Scientist: The target is a YCII-related domain-containing protein from Bacteroidota.

Target sequence: MKKFIVIYHSTPEANKEMAAATPKQQAKGMDAWMKWGAKCGAQLVDMGAPLVGGLAVALDGTSKKSRKNVSGYSILQADSMDKAKKLLKGHPHLKANAGCTLEINEVMPMPTM

Starting binder: SEEERRRRRSLEALILLLREKGDHDKADEVEEFIRTGPLTLEEVVRLLRRIARENARYRALRPGFFYSYAFARQ

Computed backbone of the complex, before any changes:
Amino acid sequence: MKKFIVIYHSTPEANKEMAAATPKQQAKGMDAWMKWGAKCGAQLVDMGAPLVGGLAVALDGTSKKSRKNVSGYSILQADSMDKAKKLLKGHPHLKANAGCTLEINEVMPMPTM
Amino acid sequence: SEEERRRRRSLEALILLLREKGDHDKADEVEEFIRTGPLTLEEVVRLLRRIARENARYRALRPGFFYSYAFARQ
């Protein structure tokens, strides 16, 4: 099986709206993520985590707030990119807010020496 | 602490979810968990694992809880 990293993005505007979520809205979000996790089953290798505080780091070691809006990740396994993409159809992050997007990359196995 | 208050709020959202699904015994268990503390991250994870073990519909409860919890912090 191949491994895939799913990278979540959310704009500052989306984050502010979601931070104002009522308890009912938070419960609905919780349910949607649970359903997605159940759909993936064993193919969800690492549920991942929310990511915060992104920095763009320069060659000289200075940094500034990243503009890439990275807000989380998950790791999937699947036989192909096409099969991994089927797991992402209707993903809870995409449904949460118009400013919420995701992308997926295959993790290339590292050669051994 | 602020982290404990945030965990409490997210556990309250979990209670609403469990009651919506009709799992009132588990909702009562979460209410008791909140009252008796401690609300450390470790104890919350232990609770979520137990609920998921007892009913397959909650198998993916941890990702649902923690993504919802993170947005409540922002």

All structures and binding effects here are computed, not measured.

The first design combines S10D, K21R, A60S and A72D. Originally, binder S10 hydrogen-bonds to target Q26, K21 forms a salt bridge with D31, A60 rests on M34, and A72 grazes Q26. What happens?

Colleague: Predicted affinity is far lower, and no reliable pose emerges. The new aspartates may be poorly tolerated near target Q26, but no substitution can be singled out.

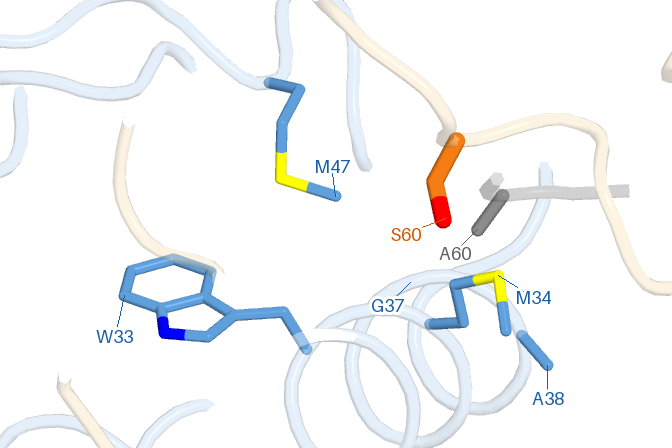
A60S near target W33, M34 and M47, with the old side chain gray, the new orange and target residues blue. In every panel, a dashed line is a polar contact in that particular model; some don't hold up in repeat predictions, and the text doesn't count them.

Scientist: What about A13L with L14Y? Binder A13 sits against target Q26, A27 and M30, while L14 brushes M30.

Colleague: This is a much poorer predicted binder, with no dependable placement. Leucine may be too large where alanine fits against the target helix, though tyrosine could contribute.

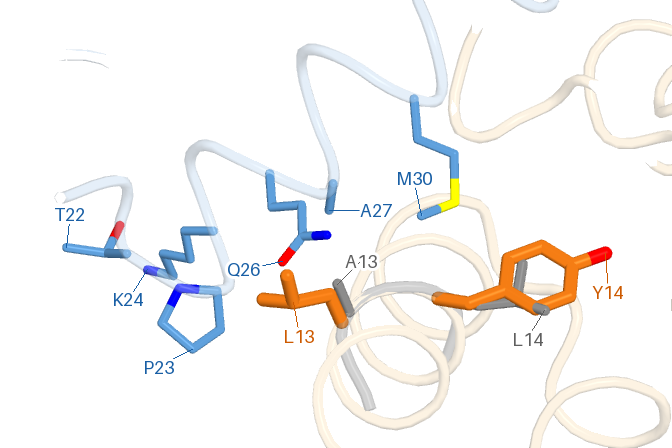
A13L and L14Y laid onto the earlier pose, beside target Q26, A27 and M30.

Scientist: And L17W, R59A, L61Y and G64K? Binder L17 contacts target D31 and M34. R59 skims target A38, L61 skims M30 and M34, and G64 skims M30 and W33.

Colleague: They are computed to be strongly unfavorable, leaving the pose uncertain. Placing lysine's charge among nonpolar groups is one plausible cost.

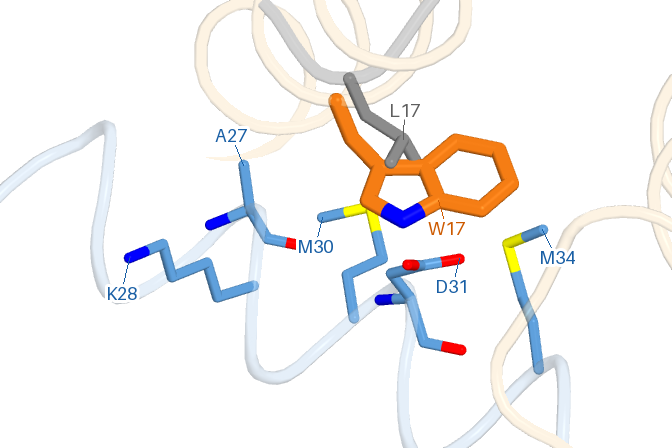
L17W beside target M30, D31 and M34.

Scientist: Suppose L17W comes with L14Q, R62L and G64V instead? Binder R62 lightly touches target M47.

Colleague: Predicted affinity is lower than at the start. Binder W17 hydrogen-bonds to target D31 and contacts M30 and M34. Q14 and V64 reach target M30, while L62 has no lasting partner. Losing the binder's S10 hydrogen bond and Y58's contact with target M34 may outweigh these gains.

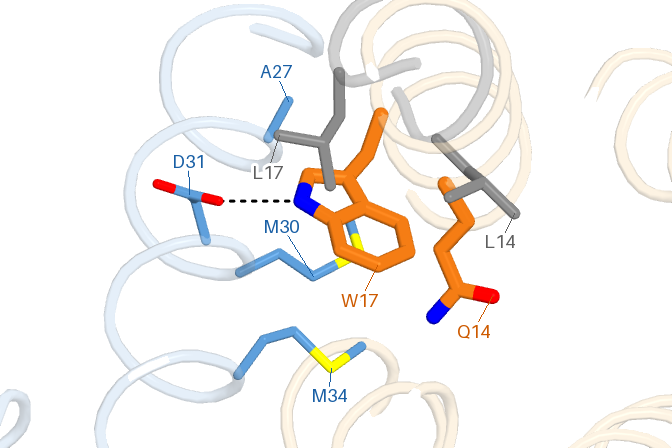
L17W and L14Q near target M30, D31 and M34.

Scientist: What does L14W do alone, at the edge of target M30?

Colleague: Predicted affinity is about the same. Tryptophan settles on M30 and the pose shifts, but binder A60 leaves target M34, so gains and losses may cancel. The starting sequence remains the working design.

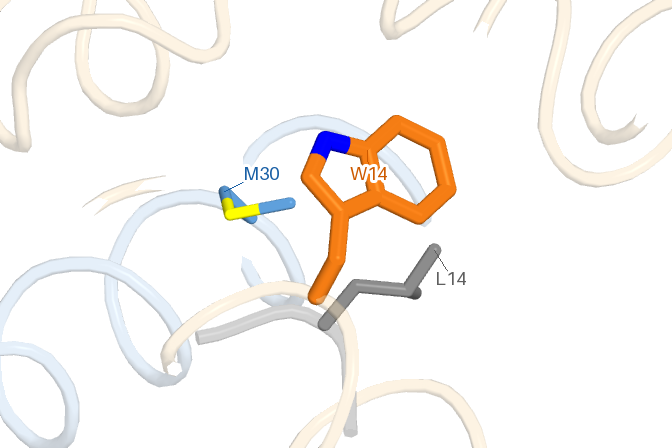
L14W beside target M30.

Scientist: How about P63M? This proline, in the binder's fourth helix, lies against target M47.

Colleague: It is a far better predicted binder and becomes the working design. Methionine reaches target Y8, W33, M47, A49 and P50. The pose shifts, and binder Y67 gains a hydrogen bond to target H93. The flexible, nonpolar chain probably fills space proline cannot, and removing proline may also help the helix.

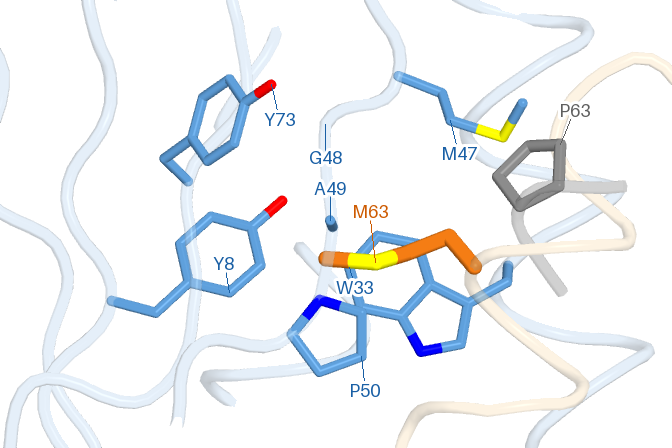
P63M among target Y8, W33, M47, A49 and P50.

Scientist: Next come R9H, S10N, K21W and Y67S. Binder R9 grazes target Q26, S10 hydrogen-bonds to it, and K21 pairs with D31. Y67 contacts target M18, W33, H93 and A96.

Colleague: Together they are predicted to destabilize the complex greatly. Binder H9 and W21 make hydrogen bonds, but the salt bridge disappears, N10 only brushes the target, and S67 loses tyrosine's packing and bond to target H93. Removing that ring is a likely cause, though it isn't isolated.

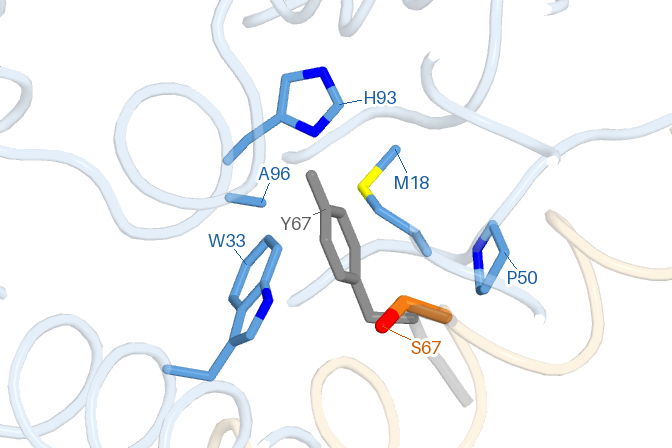
Y67S near target M18, W33 and H93.

Scientist: What of E12Y, A13R, K21G and R59H? Binder E12 has no regular partner, A13 nestles against target P23, Q26 and A27, K21 pairs with D31, and R59 hydrogen-bonds to G41's backbone.

Colleague: Computed affinity is much lower, without a trustworthy pose. Arginine may crowd alanine's site, while glycine removes the pairing charge and could loosen the helix.

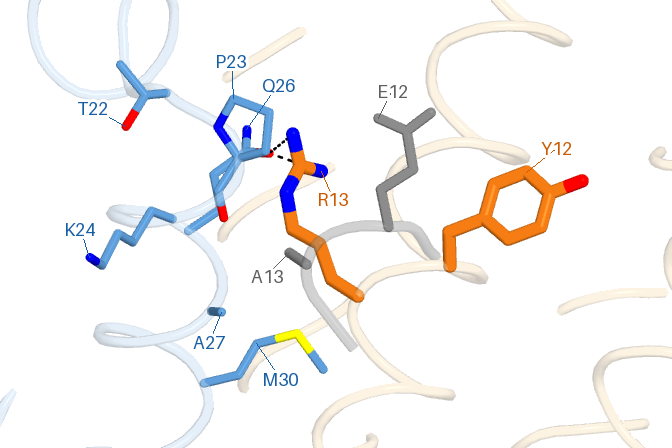
A13R and E12Y near target P23, Q26 and A27.

Scientist: And L16I with R62K? Binder L16 meets target P23 and K24, and R62 meets M47.

Colleague: The pair is computed to be roughly neutral. Both keep their contacts, and isoleucine adds target A27. Similar chemistry probably explains the similar result, and the working design stays.

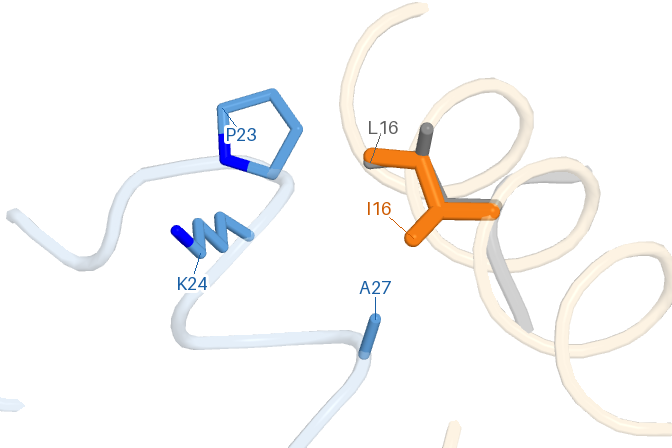
L16I beside target P23, K24 and A27.

Scientist: What if L16I joins R6H, E43R and F71M? Binder R6 and E43 lack persistent target contacts, while F71 touches the target's S10, N15 and M18.

Colleague: Predicted affinity is higher, and all four carry forward. Binder M71 lies against target A14 and M18, I16 again adds A27, and H6 and R43 remain unengaged. Binder Y67 trades target M18 for Y8 and P50. Methionine's flexibility may help the helix settle, but the credit belongs to the set.

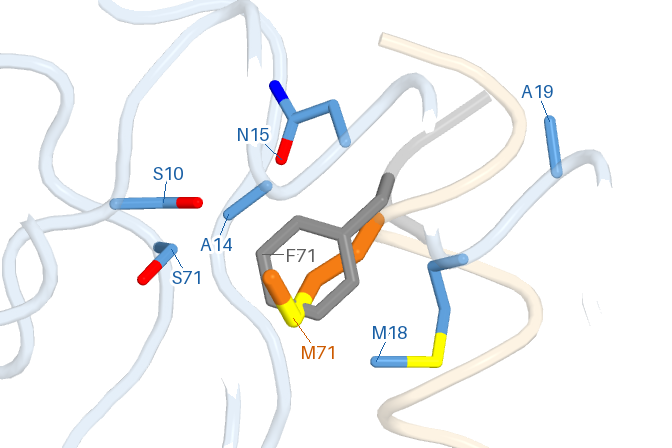
F71M near target A14, N15 and M18.

Scientist: Consider A13D, L14F, I16A and R57A. Binder A13 and I16 share target P23 and A27, while L14 grazes M30 and R57 grazes M34.

Colleague: That makes a far poorer predicted binder, with its placement unresolved. Burying aspartate at position 13 and shortening I16 could both spoil the fit between helices.

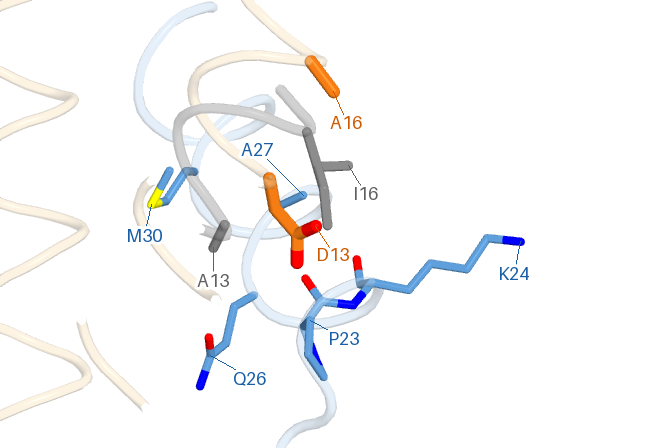
A13D and I16A near target P23, K24, Q26 and A27.

Scientist: And S10R alone? That binder serine now only skims target Q26 and M30.

Colleague: Predicted affinity hardly moves, so serine stays. Arginine contacts both residues and hydrogen-bonds to Q26, but restraining its long chain may offset the benefit.

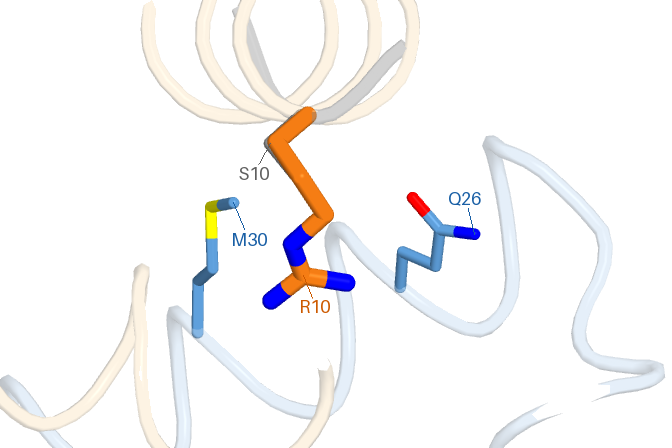
S10R beside target Q26 and M30.

Scientist: How do A60H and G64I fare? Binder A60 has glancing contacts with target W33, G37, L44 and M47, as G64 does with M30 and W33.

Colleague: They are predicted to stabilize the complex, and both enter the working design. Histidine rests on target L44 and M47, and isoleucine on M30, W33, M34 and M47. Filling this hydrophobic patch plausibly outweighs binder R59's lost hydrogen bond, though neither substitution appears alone.

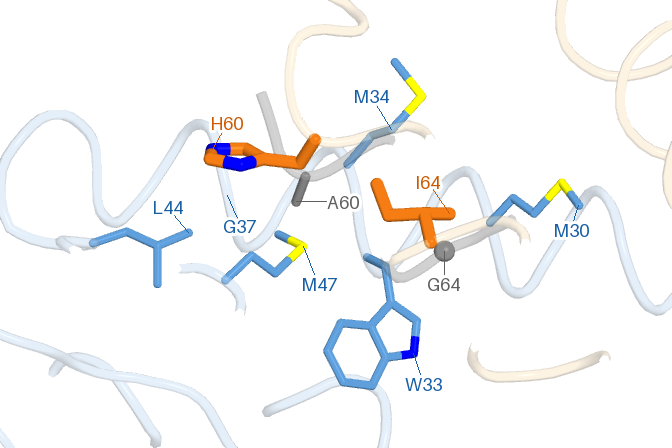
G64I and A60H among target M30, W33, M34, L44 and M47.

Scientist: What about L17I, Y58F, F65V and F66Y? Binder L17 touches target M30, D31 and M34, and Y58 touches M34. F65 brushes target M30, and F66 brushes P50.

Colleague: The combination is computed to be unfavorable. Binder I17 trades target D31 for A27, while the other three keep their contacts. Binder A13 loses target M30 and R57 loses M34, suggesting looser packing, but the contacts give no clear cause.

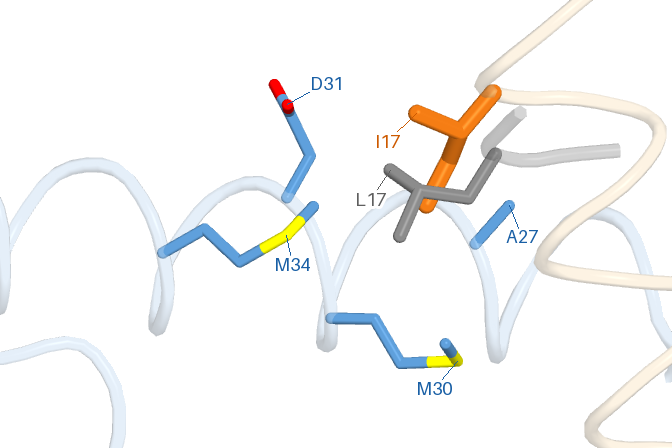
L17I near target A27, M30, D31 and M34.

Scientist: And S68F? Binder S68 contacts target M18 and hydrogen-bonds to Q26.

Colleague: Modelled affinity is essentially unchanged, so serine is retained. The ring adds target G29, M30 and W33 but gives up the hydrogen bond, perhaps an even trade.

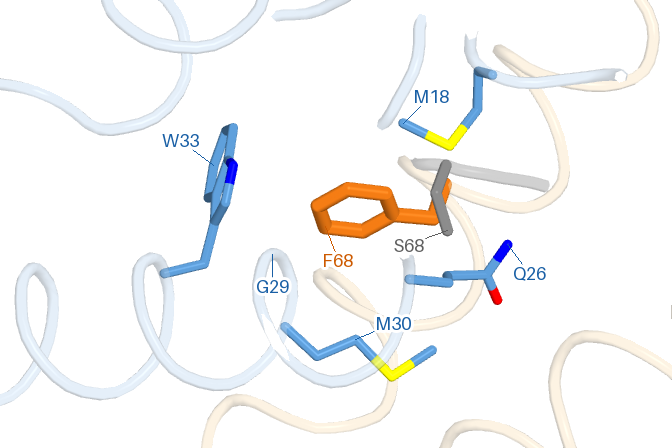
S68F among target M18, Q26, G29, M30 and W33.

Scientist: What follows from K21R, M63Q, I64K and F66D? Binder K21 pairs with target D31, M63 lies along M47, G48 and A49, I64 occupies the patch around W33, and F66 grazes P50.

Colleague: Predicted affinity is far lower. Arginine preserves the salt bridge, but binder Q63 scarcely reaches the target loop, and K64 loses target M34 and M47. Polar and charged groups probably suit this greasy surface poorly.

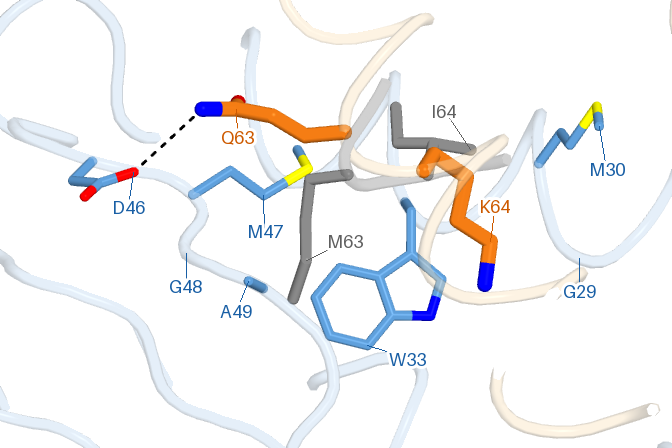
M63Q and I64K near target M30, W33, M47 and G48.

Scientist: Which design is best overall?

Colleague: The one carrying R6H, L16I, E43R, A60H, P63M, G64I and F71M, a far better predicted binder than the start.

Its sequence: SEEERHRRRSLEALIILLREKGDHDKADEVEEFIRTGPLTLERVVRLLRRIARENARYRHLRMIFFYSYAMARQ

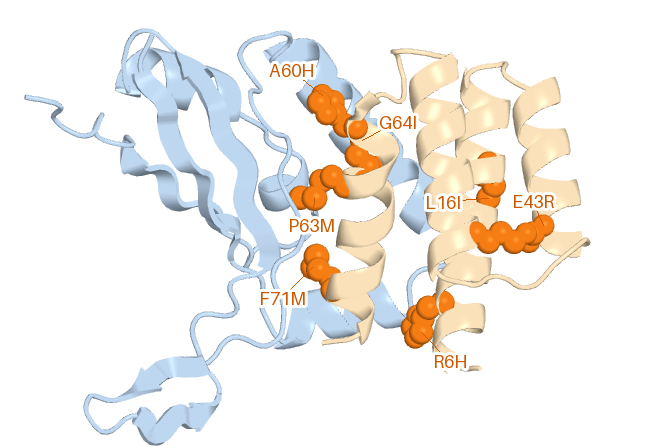
The final complex, with the target pale blue, the binder pale orange and side chains that differ from the start as orange spheres.

Scientist: So what does this target want from a binder?

Colleague: The predictions favor nonpolar packing from the binder's fourth helix. The clearest evidence is for M63, along the target's M47 loop. Binder I64 and H60 together cover the neighboring hydrophobic patch, Y67 supplies a ring against target W33 and a hydrogen bond to H93, and M71 meets M18.

On the binder's first helix, they favor small A13, aliphatic residues at 16 and 17, and a positive charge at 21 facing target D31, although these preferences are inferred from combined substitutions.

Extra bulk at binder positions 10, 14 or 68 adds contacts without a predicted gain. The predictions disfavor combinations that put large or charged residues at 13, make 63 and 64 polar or charged, or remove the ring at 67.